# Interface edits in a minibinder designed against holo-[acyl-carrier-protein] synthase

The target was holo-[acyl-carrier-protein] synthase from Bacteria division TA06, and the sequence used may represent one domain of it. The site was a largely hydrophobic surface of β-strands, bordered by loops bearing polar and charged side chains.

Target sequence: MGNERSPLAQANDNPPGVGIDLVSVRRLEQVIARWGSRFLDRIFTPGEIAFCESRHSKIQSYAARLAAKEALSKALGMGLGPGMRWRDIETVARASGRPVLVCRGTAGSLVAGRTVLLSLSHTDDHAAAVVLIF

Starting binder, 86 residues: DEIEIELDISSNDDKYTFRLRLKFRRNGEREVASATPPVKISPGEKESVLDEVLRAVDHLVEYLSPRFPGLRIRVRLRVSSSSEKD

Predicted structure:
């Protein structure tokens, strides 16, 4: 009975989720230039803004975090909006620079008790985020 | 136990569609799968998008592999053209 066979046993009882999103760095830069802090404050948490503003690749850092929010919403099968707010899905950098997702509100309830994995990548042109939920 | 991460890229006229699938199979049990909705990208963005997605997937594999040493992880890339039906 107490057989620890698989790290995926929980996933079999609750099917895994997967999401991916891509954000154009140039397009995001244009949106930020047009709307400024109103856009940033609506989409990103204060912690995300502080982190991104500290980076040399500022716009790329924002793009990655926007992609992460979209990727999580896709993995959950629920769109961002009145029921699941953008700022409820936060990318948090760790001492090693390894990012994790911290979810609150509706997103937090949907991932409670599950393993959420995030991977980010970017170039000068695009940022990608992949989210797995077990 | 096995996880397969499959990247599926298809072209359709002037658009490229990208889809990521996650399949896992517990020992002797049926495969359970999940997939993203399709993501459309422009032709000019195809190669850079593929590079970014593959990098993100590689990071996930590097994260998972040491934490689940008994887990087999496969990454497959599938590329297809639309309208190539017999």
């Amino acid at each position: 009975m107490g057989n620890e066979r698989s790290p995926l046993a929980q996933a079999n009882d609750n099917p895994p989720g997967v999401g991916i999103d891509l954000v154009s760095v140039r397009r995001l830069e244009q949106v930020i230039a047009r709307w400024g802090s109103r856009f940033l404050d609506r989409i990103f948490t204060p912690g995300e803004i502080a982190f991104c503003e500290s980076r040399h690749s500022k716009i790329q850092s924002y793009a990655a975090r926007l992609a992460a929010k979209e990727a999580l919403s896709k993995a959950l099968g629920m769109g961002l909006g009145p029921g699941m707010r953008w700022r409820d899905i936060e990318t948090v950098a760790r001492a090693s620079g390894r990012p994790v997702l911290v979810c609150r509100g509706t997103a937090g309830s949907l991932v409670a008790g599950r393993t959420v994995l995030l991977s980010l990548s970017h170039t000068d042109d695009h940022a990608a985020a992949v989210v797995l939920i077990f | 136990d096995e996880i397969e991460i499959e990247l599926d890229i298809s072209s359709n006229d002037d658009k490229y569609t990208f889809r990521l699938r996650l399949k896992f199979r517990r020992n002797g049990e049926r495969e359970v799968a999940s997939a993203t909705p399709p993501v459309k990208i422009s032709p000019g963005e195809k190669e850079s998008v593929l590079d970014e997605v593959l990098r993100a997937v590689d990071h996930l594999v590097e994260y998972l592999s040491p934490r689940f040493p008994g887990l087999r992880i496969r990454v497959r890339l599938r590329v297809s053209s639309s309208s190539e039906k017999d």

All structures and binding effects were predicted from computer-generated interfaces, and none was measured. Each mutant was made from, and compared with, the best design so far.

## 1. Phe24Glu

Phe24Glu had essentially no effect on predicted binding. The phenylalanine, in the binder's second strand, had rested against target Leu8 and Pro16, whereas glutamate found no lasting partner. The binder shifted and its third strand gained contacts with target Gly17, Val18 and Gly19, which may have offset the loss. The edit was not kept.

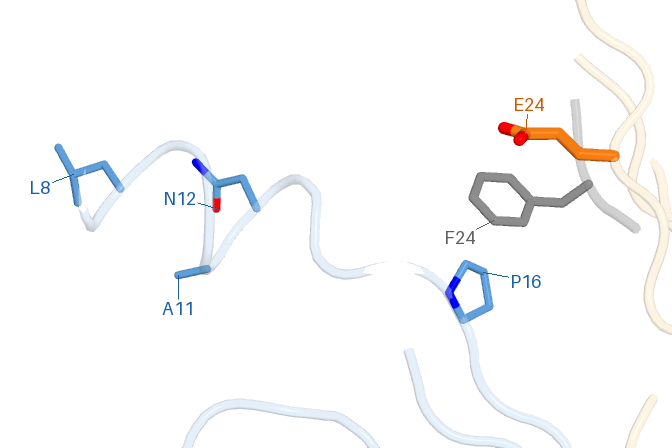
Phe24Glu near target Leu8, Ala11, Asn12 and Pro16, with the old side chain gray, the new one orange and target residues blue. These views use one predicted model apiece and draw its polar contacts as dashes; the text goes by what most predictions agree on, which may be fewer bonds.

## 2. Phe68Leu

For this binder, Phe68Leu was predicted to hinder binding. The phenylalanine, in the loop after the binder's helix, had lain against target Pro7. The mutant could not be placed reliably on the target, so the structural cause remained unclear. The starting design was retained.

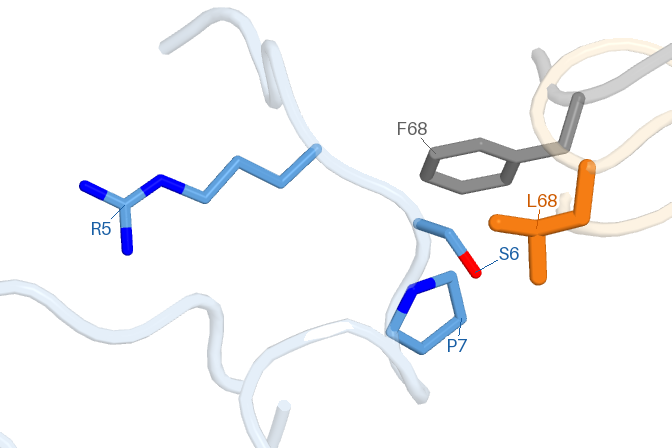
Phe68Leu with target Arg5, Ser6 and Pro7.

## 3. Leu60Ile

Leu60Ile seemed to diminish predicted affinity. From the binder's helix, leucine had reached target Leu117, Ser119, Val130 and Leu132, but the mutant had no dependable binding arrangement. Isoleucine branches closer to the backbone and may have suited both the helix and this mostly nonpolar patch less well. The edit was discarded.

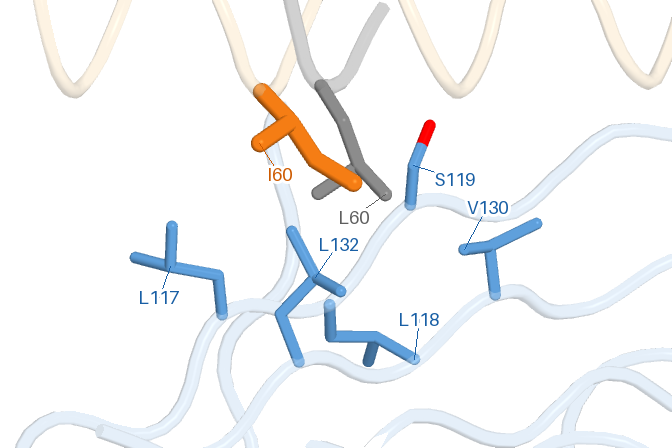
Leu60Ile with target Leu117, Leu118, Ser119, Val130 and Leu132.

## 4. Leu60Phe

Leu60Phe weakened predicted binding. The binder's placement was again uncertain, so no contacts could be assigned to the ring. Taken with the isoleucine result, this suggested that the patch around target Leu117 and Leu132 selected for shape as well as hydrophobicity. Leucine stayed.

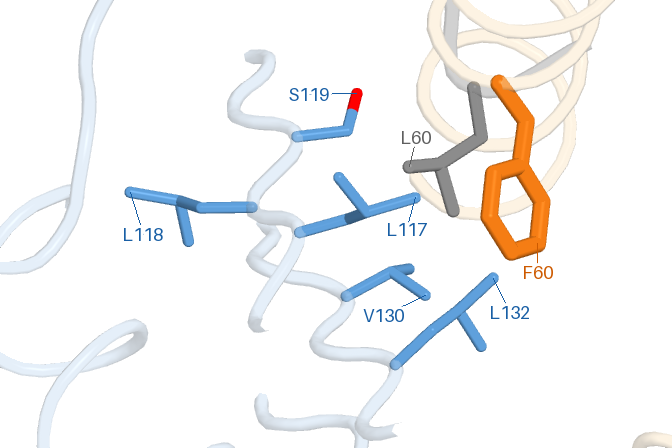
Phe60 of the Leu60Phe mutant, overlaid on the earlier design's pose, with target Leu117, Ser119, Val130 and Leu132.

## 5. Glu52Val

For this binder, Glu52Val was predicted to help binding. The helix glutamate had hydrogen-bonded to target Ser121 and the backbone of His122 and Thr123. Valine bonded to Ser121 through its own backbone and nestled against all three residues, as well as target His126, Ala127 and Ala128. The binder's Ser48 and Arg55 gained hydrogen bonds to target Thr123 and the His122 backbone, respectively. A compact nonpolar group probably fitted better here, while its neighbors took over the polar contacts. The edit was carried forward.

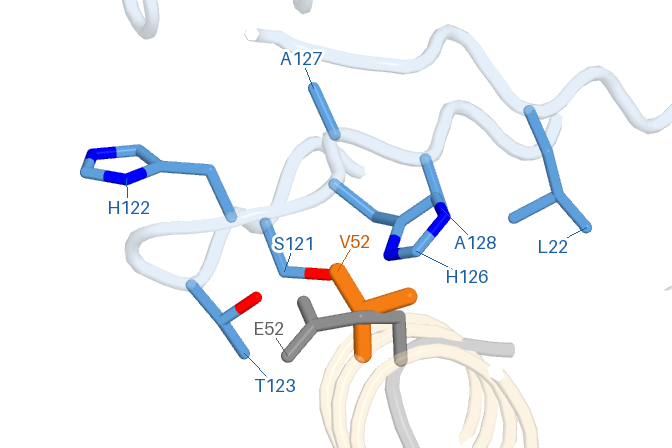
Glu52Val with target Leu22, Ser121 to Thr123, and His126 to Ala128.

## 6. Glu45Thr

Glu45Thr seemed to enhance computed affinity. Early in the binder's helix, glutamate had leaned on and hydrogen-bonded to target His126, whereas threonine only grazed target Asp125. The binder's Ser48 also lost its bond to His126, but Ser34 and Arg55 gained bonds to the target's Ile20 backbone and Ser121, respectively. The benefit may therefore have come from adjustments elsewhere in the interface. The edit was kept.

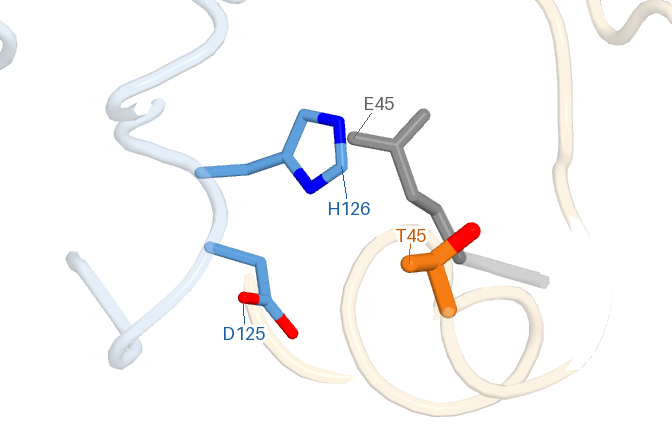
Glu45Thr with target Asp125 and His126, the previous binder overlaid on the new pose.

## 7. Tyr63Leu

Tyr63Leu weakened modelled binding. The helix tyrosine had lain against target Arg98 and Leu117, while leucine made only glancing contact with target Arg98 and Leu118. A broad aromatic ring probably covered this surface better. A new hydrogen bond from the binder's His59 to target Ser119 apparently did not compensate, and tyrosine was retained.

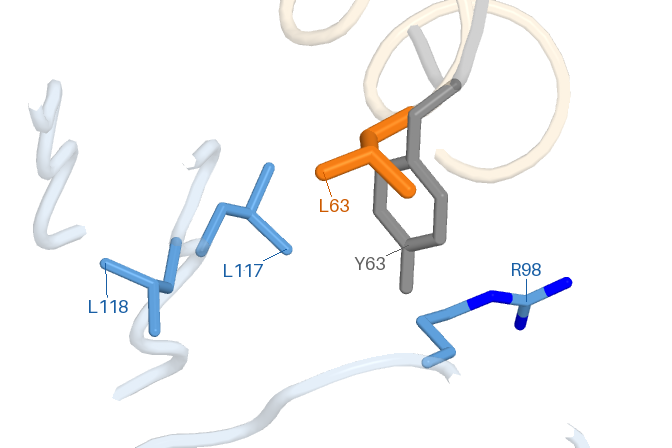
Tyr63Leu with target Arg98, Leu117 and Leu118.

## 8. Ser34Lys, Val52Ser and Tyr63Phe

For this binder, Ser34Lys, Val52Ser and Tyr63Phe together greatly hindered predicted binding. In the third strand, Ser34 had contacted target Val18 and Gly19 and bonded to the Ile20 backbone. In the helix, Val52 had sat between target Ser121 and Ala128, and Tyr63 against target Arg98 and Leu117. No trustworthy arrangement emerged for the mutant. Added bulk and charge, lost nonpolar packing or the missing tyrosine hydroxyl could each have contributed. All three edits were dropped.

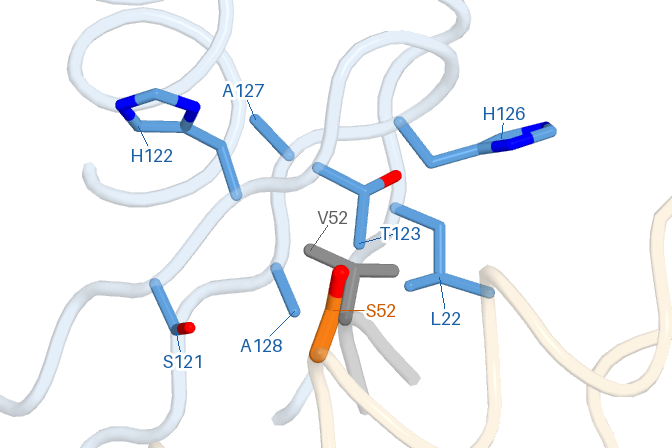
Val52Ser with target Leu22, Ser121 to Thr123, and His126 to Ala128.

## 9. Phe18Met, Arg30Asn and Ala35Leu

Phe18Met, Arg30Asn and Ala35Leu seemed to diminish predicted affinity sharply. In the binder's second strand, methionine only brushed target Leu22, against which phenylalanine had packed. In the third strand, position 30 lost its hydrogen bond to the target's Ala11 backbone, and position 35 lost its backbone bond to target Lys74. With contact reduced at every edited site, no single edit could be blamed. None was kept.

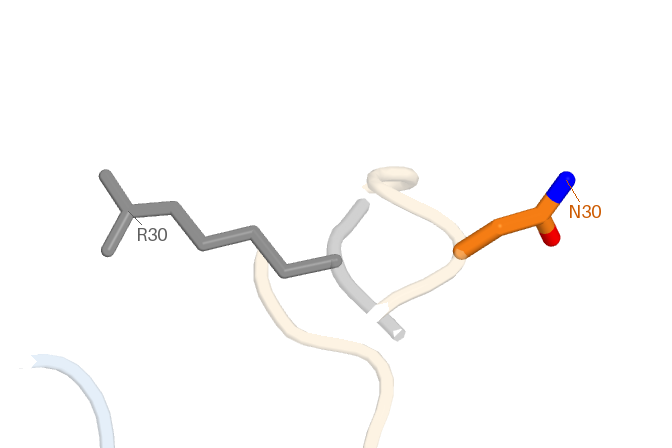
Arg30Asn, the previous binder overlaid on the new pose, with no target residue near enough to draw.

## 10. Val32Arg, Ser34Ala and Leu60Ala

Val32Arg, Ser34Ala and Leu60Ala greatly weakened computed binding. The binder shifted, and third-strand position 32 exchanged target Pro16, Gly17 and Val18 for Asn12. Nearby, the binder's Ala34 met target Pro16 and Gly17 but lacked serine's bond to the Ile20 backbone. In the helix, Ala60 scarcely reached target Leu117 and Leu132. This agreed with the earlier preference for leucine, although the effects could not be separated. The mutant was set aside.

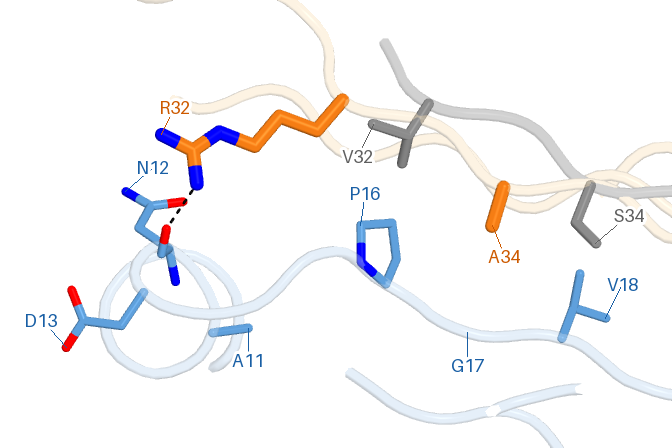
Val32Arg and Ser34Ala with target Ala11 to Asp13 and Pro16 to Val18, the previous binder overlaid on the new pose.

## 11. Thr45Leu

For this binder, Thr45Leu was predicted to hinder binding severely. Threonine had skimmed target Asp125 from the helix, whereas leucine pressed against target His126. Elsewhere, the binder's Phe18 lost target Leu22, and its Val32 lost target Gly17 and Val18. Since glutamate and leucine both fared worse than threonine, a longer side chain here may have disturbed how the binder was seated. Threonine stayed.

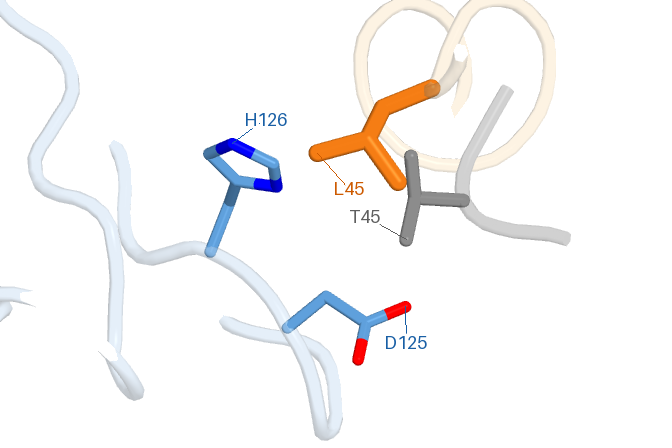
Thr45Leu with target Asp125 and His126.

## 12. Phe24Glu, Thr36Val and Arg55Glu

Phe24Glu, Thr36Val and Arg55Glu seemed to diminish modelled affinity greatly. The binder moved, and position 24 traded packing on target Pro16 for a hydrogen bond to target Ser6. Third-strand Thr36 had covered target Ile20, Asp21 and Leu22, but valine only grazed target Ile20 and Lys74. In the helix, Glu55 touched target Ser121 without arginine's bonds to that residue and the His122 backbone. Phe24Glu alone had been neutral in the starting design, which tentatively implicated the other edits or the combination. None was retained.

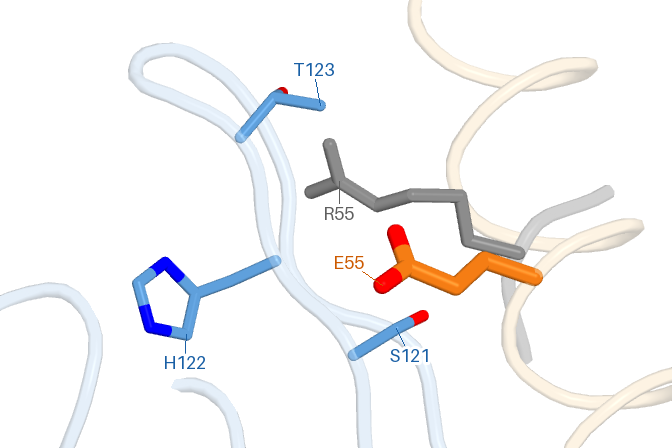
Arg55Glu with target Ser121, His122 and Thr123.

## 13. Ala35Ser, Pro37Ser and His59Gly

Ala35Ser, Pro37Ser and His59Gly together improved predicted binding. In the third strand, position 35 gave up a backbone bond to target Lys74, settled against target Val18 and Gly19, and bonded to the Ile20 backbone. The binder's Pro37 had hardly touched target Asp21 and Lys74, whereas serine contacted target Ile20 and bonded to the Leu22 backbone. In the helix, glycine replaced histidine's marginal contacts with a backbone bond to target Arg98. Small residues may have allowed a closer approach, although their individual contributions were unresolved. All three were carried forward.

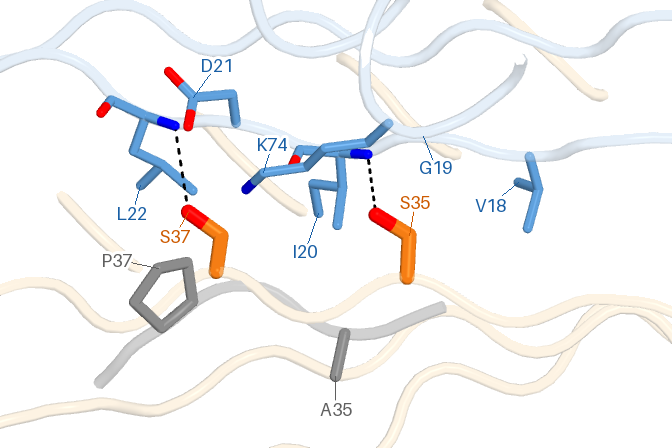
Ala35Ser and Pro37Ser with target Val18 to Leu22 and Lys74, the previous binder overlaid on the new pose.

## 14. Ser37Leu, Glu62Ser and Phe68Thr

For this binder, Ser37Leu, Glu62Ser and Phe68Thr helped computed binding. Leucine lost the serine's bond to the target's Leu22 backbone but lay across target Ile20 and Asp21. Helix position 62 lost a salt bridge to target Arg98, and loop position 68 lost its packing on target Glu4 to Pro7 and Phe134. These local losses did not explain the gain. It may have arisen elsewhere, as the binder's Leu22 reached target Phe134, and its Ser48 and Ala56 bonded to target His126 and Ser121, respectively. This mutant became the best design so far.

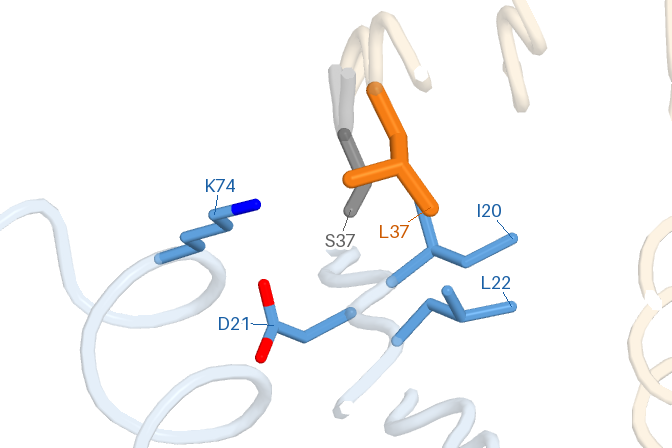
Ser37Leu with target Ile20, Asp21, Leu22 and Lys74.

## 15. Ala33Gly

Ala33Gly seemed to leave predicted affinity intact. The third-strand alanine had rested on target Gly17 and Val18, while glycine lightly touched target Pro16 and Val18. The methyl group apparently contributed little, but removing it brought no advantage, and alanine stayed.

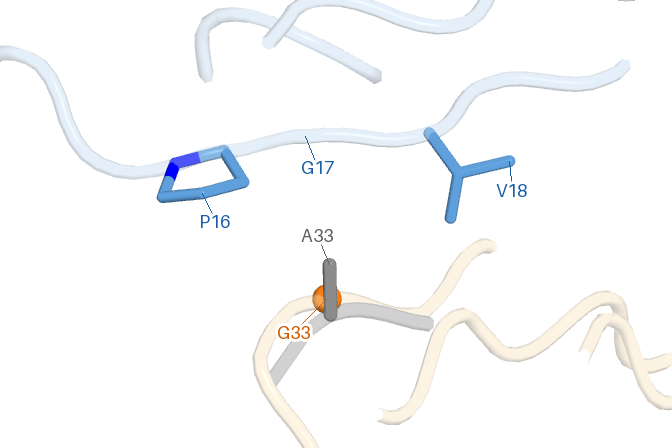
Ala33Gly with target Pro16, Gly17 and Val18.

## 16. Pro66Glu

Pro66Glu improved modelled binding. Proline, near the end of the binder's helix, had made no consistent contact, whereas glutamate formed a salt bridge with target Arg98. The binder's Ser62 also bonded to that arginine, while its Leu64 and Arg67 gained contacts with target Phe134 and Leu117, respectively. Charge pairing probably helped, and removing proline may also have eased the helix geometry. The edit was kept.

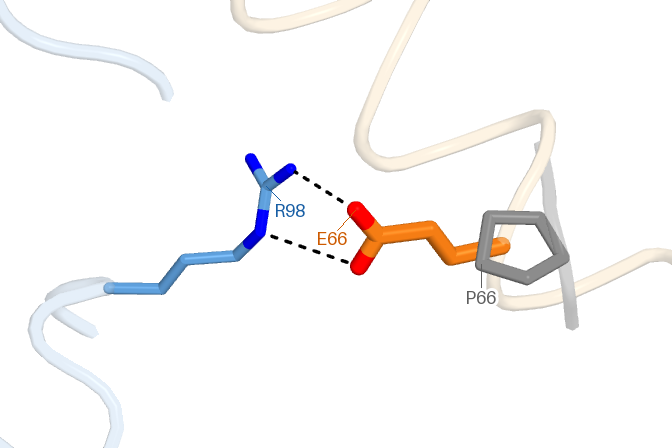
Pro66Glu with target Arg98, the previous binder overlaid on the new pose.

## 17. Val39Ile

For this binder, Val39Ile was predicted to be binding-neutral. The larger third-strand side chain made fuller contact with target Leu22, which valine had scarcely reached. The binder's Arg55 meanwhile lost its packing against target Ser121, possibly cancelling any gain. Valine was retained.

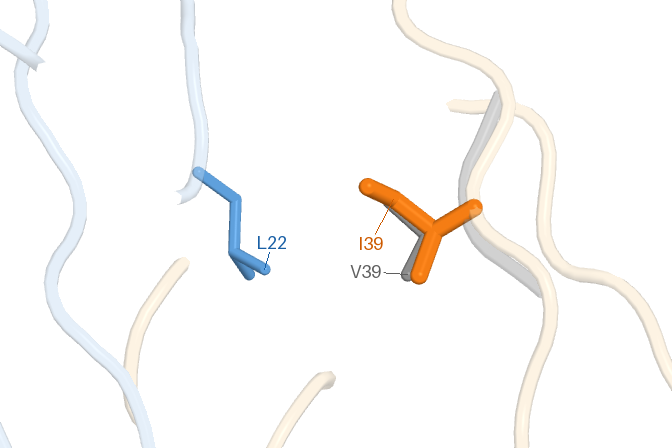
Val39Ile with target Leu22.

## 18. Leu37Ser, Asp51Pro and Thr68Lys

Leu37Ser, Asp51Pro and Thr68Lys seemed to diminish computed affinity sharply. Serine kept contact with target Ile20 but lost Asp21, proline lost aspartate's faint contact with target Thr123, and loop position 68 moved from target Pro7 to Phe134. Proline within the helix may have distorted it, as the neighboring Ser48 and Arg55 also lost contacts, but no mutant isolated that edit. All three were discarded.

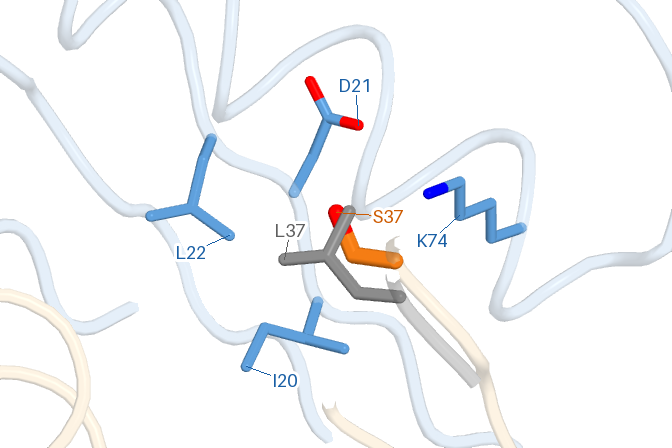
Leu37Ser with target Ile20, Asp21, Leu22 and Lys74.

## Final design and the target's preferences

Mutant 16 was the best design overall, with predicted binding far better than at the start. Its net edits were Ala35Ser, Pro37Leu, Glu45Thr, Glu52Val, His59Gly, Glu62Ser, Pro66Glu and Phe68Thr, and its interface was modelled with confidence.

Final sequence: DEIEIELDISSNDDKYTFRLRLKFRRNGEREVASSTLPVKISPGTKESVLDVVLRAVDGLVSYLSERTPGLRIRVRLRVSSSSEKD

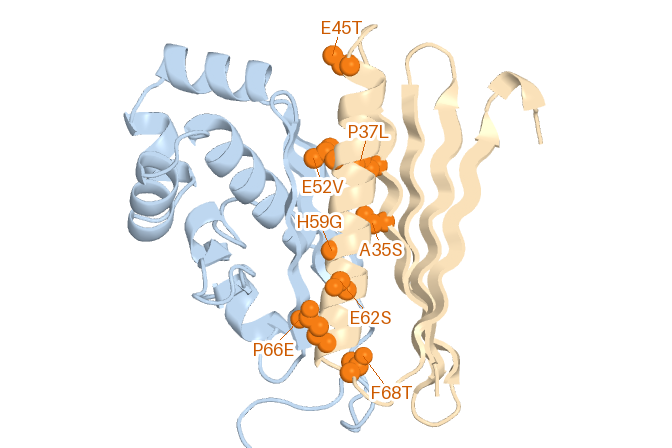
The final complex, with the target pale blue, the binder pale orange and side chains differing from the start as orange spheres.

Along the binder's helix, the predictions favored closely fitted nonpolar side chains: a compact valine at 52 between target Ser121 and Ala128, and leucine at 60 on target Leu117, Val130 and Leu132. They also favored a short threonine at 45, an aromatic tyrosine at 63 and an acidic glutamate at 66, the last two facing target Arg98. The binder's Ser48 and Arg55 supplied flanking hydrogen bonds.

In the binder's sheet, hydrophobic Leu20, Leu22 and Phe24 covered a surface that included target Leu8, Val18, Leu132 and Phe134. Small residues at 33 and 35 and leucine at 37 followed the target's Gly17 to Asp21 strand, although the choices at 35 and 37 were supported only in combination.

The predictions disfavored isoleucine or phenylalanine at 60, glutamate at 45 or 52, and leucine at 45, 63 or 68. Less directly, the combined edits argued against bulky residues at 34 and 35, an acidic residue at 55, and proline at 51 within the helix.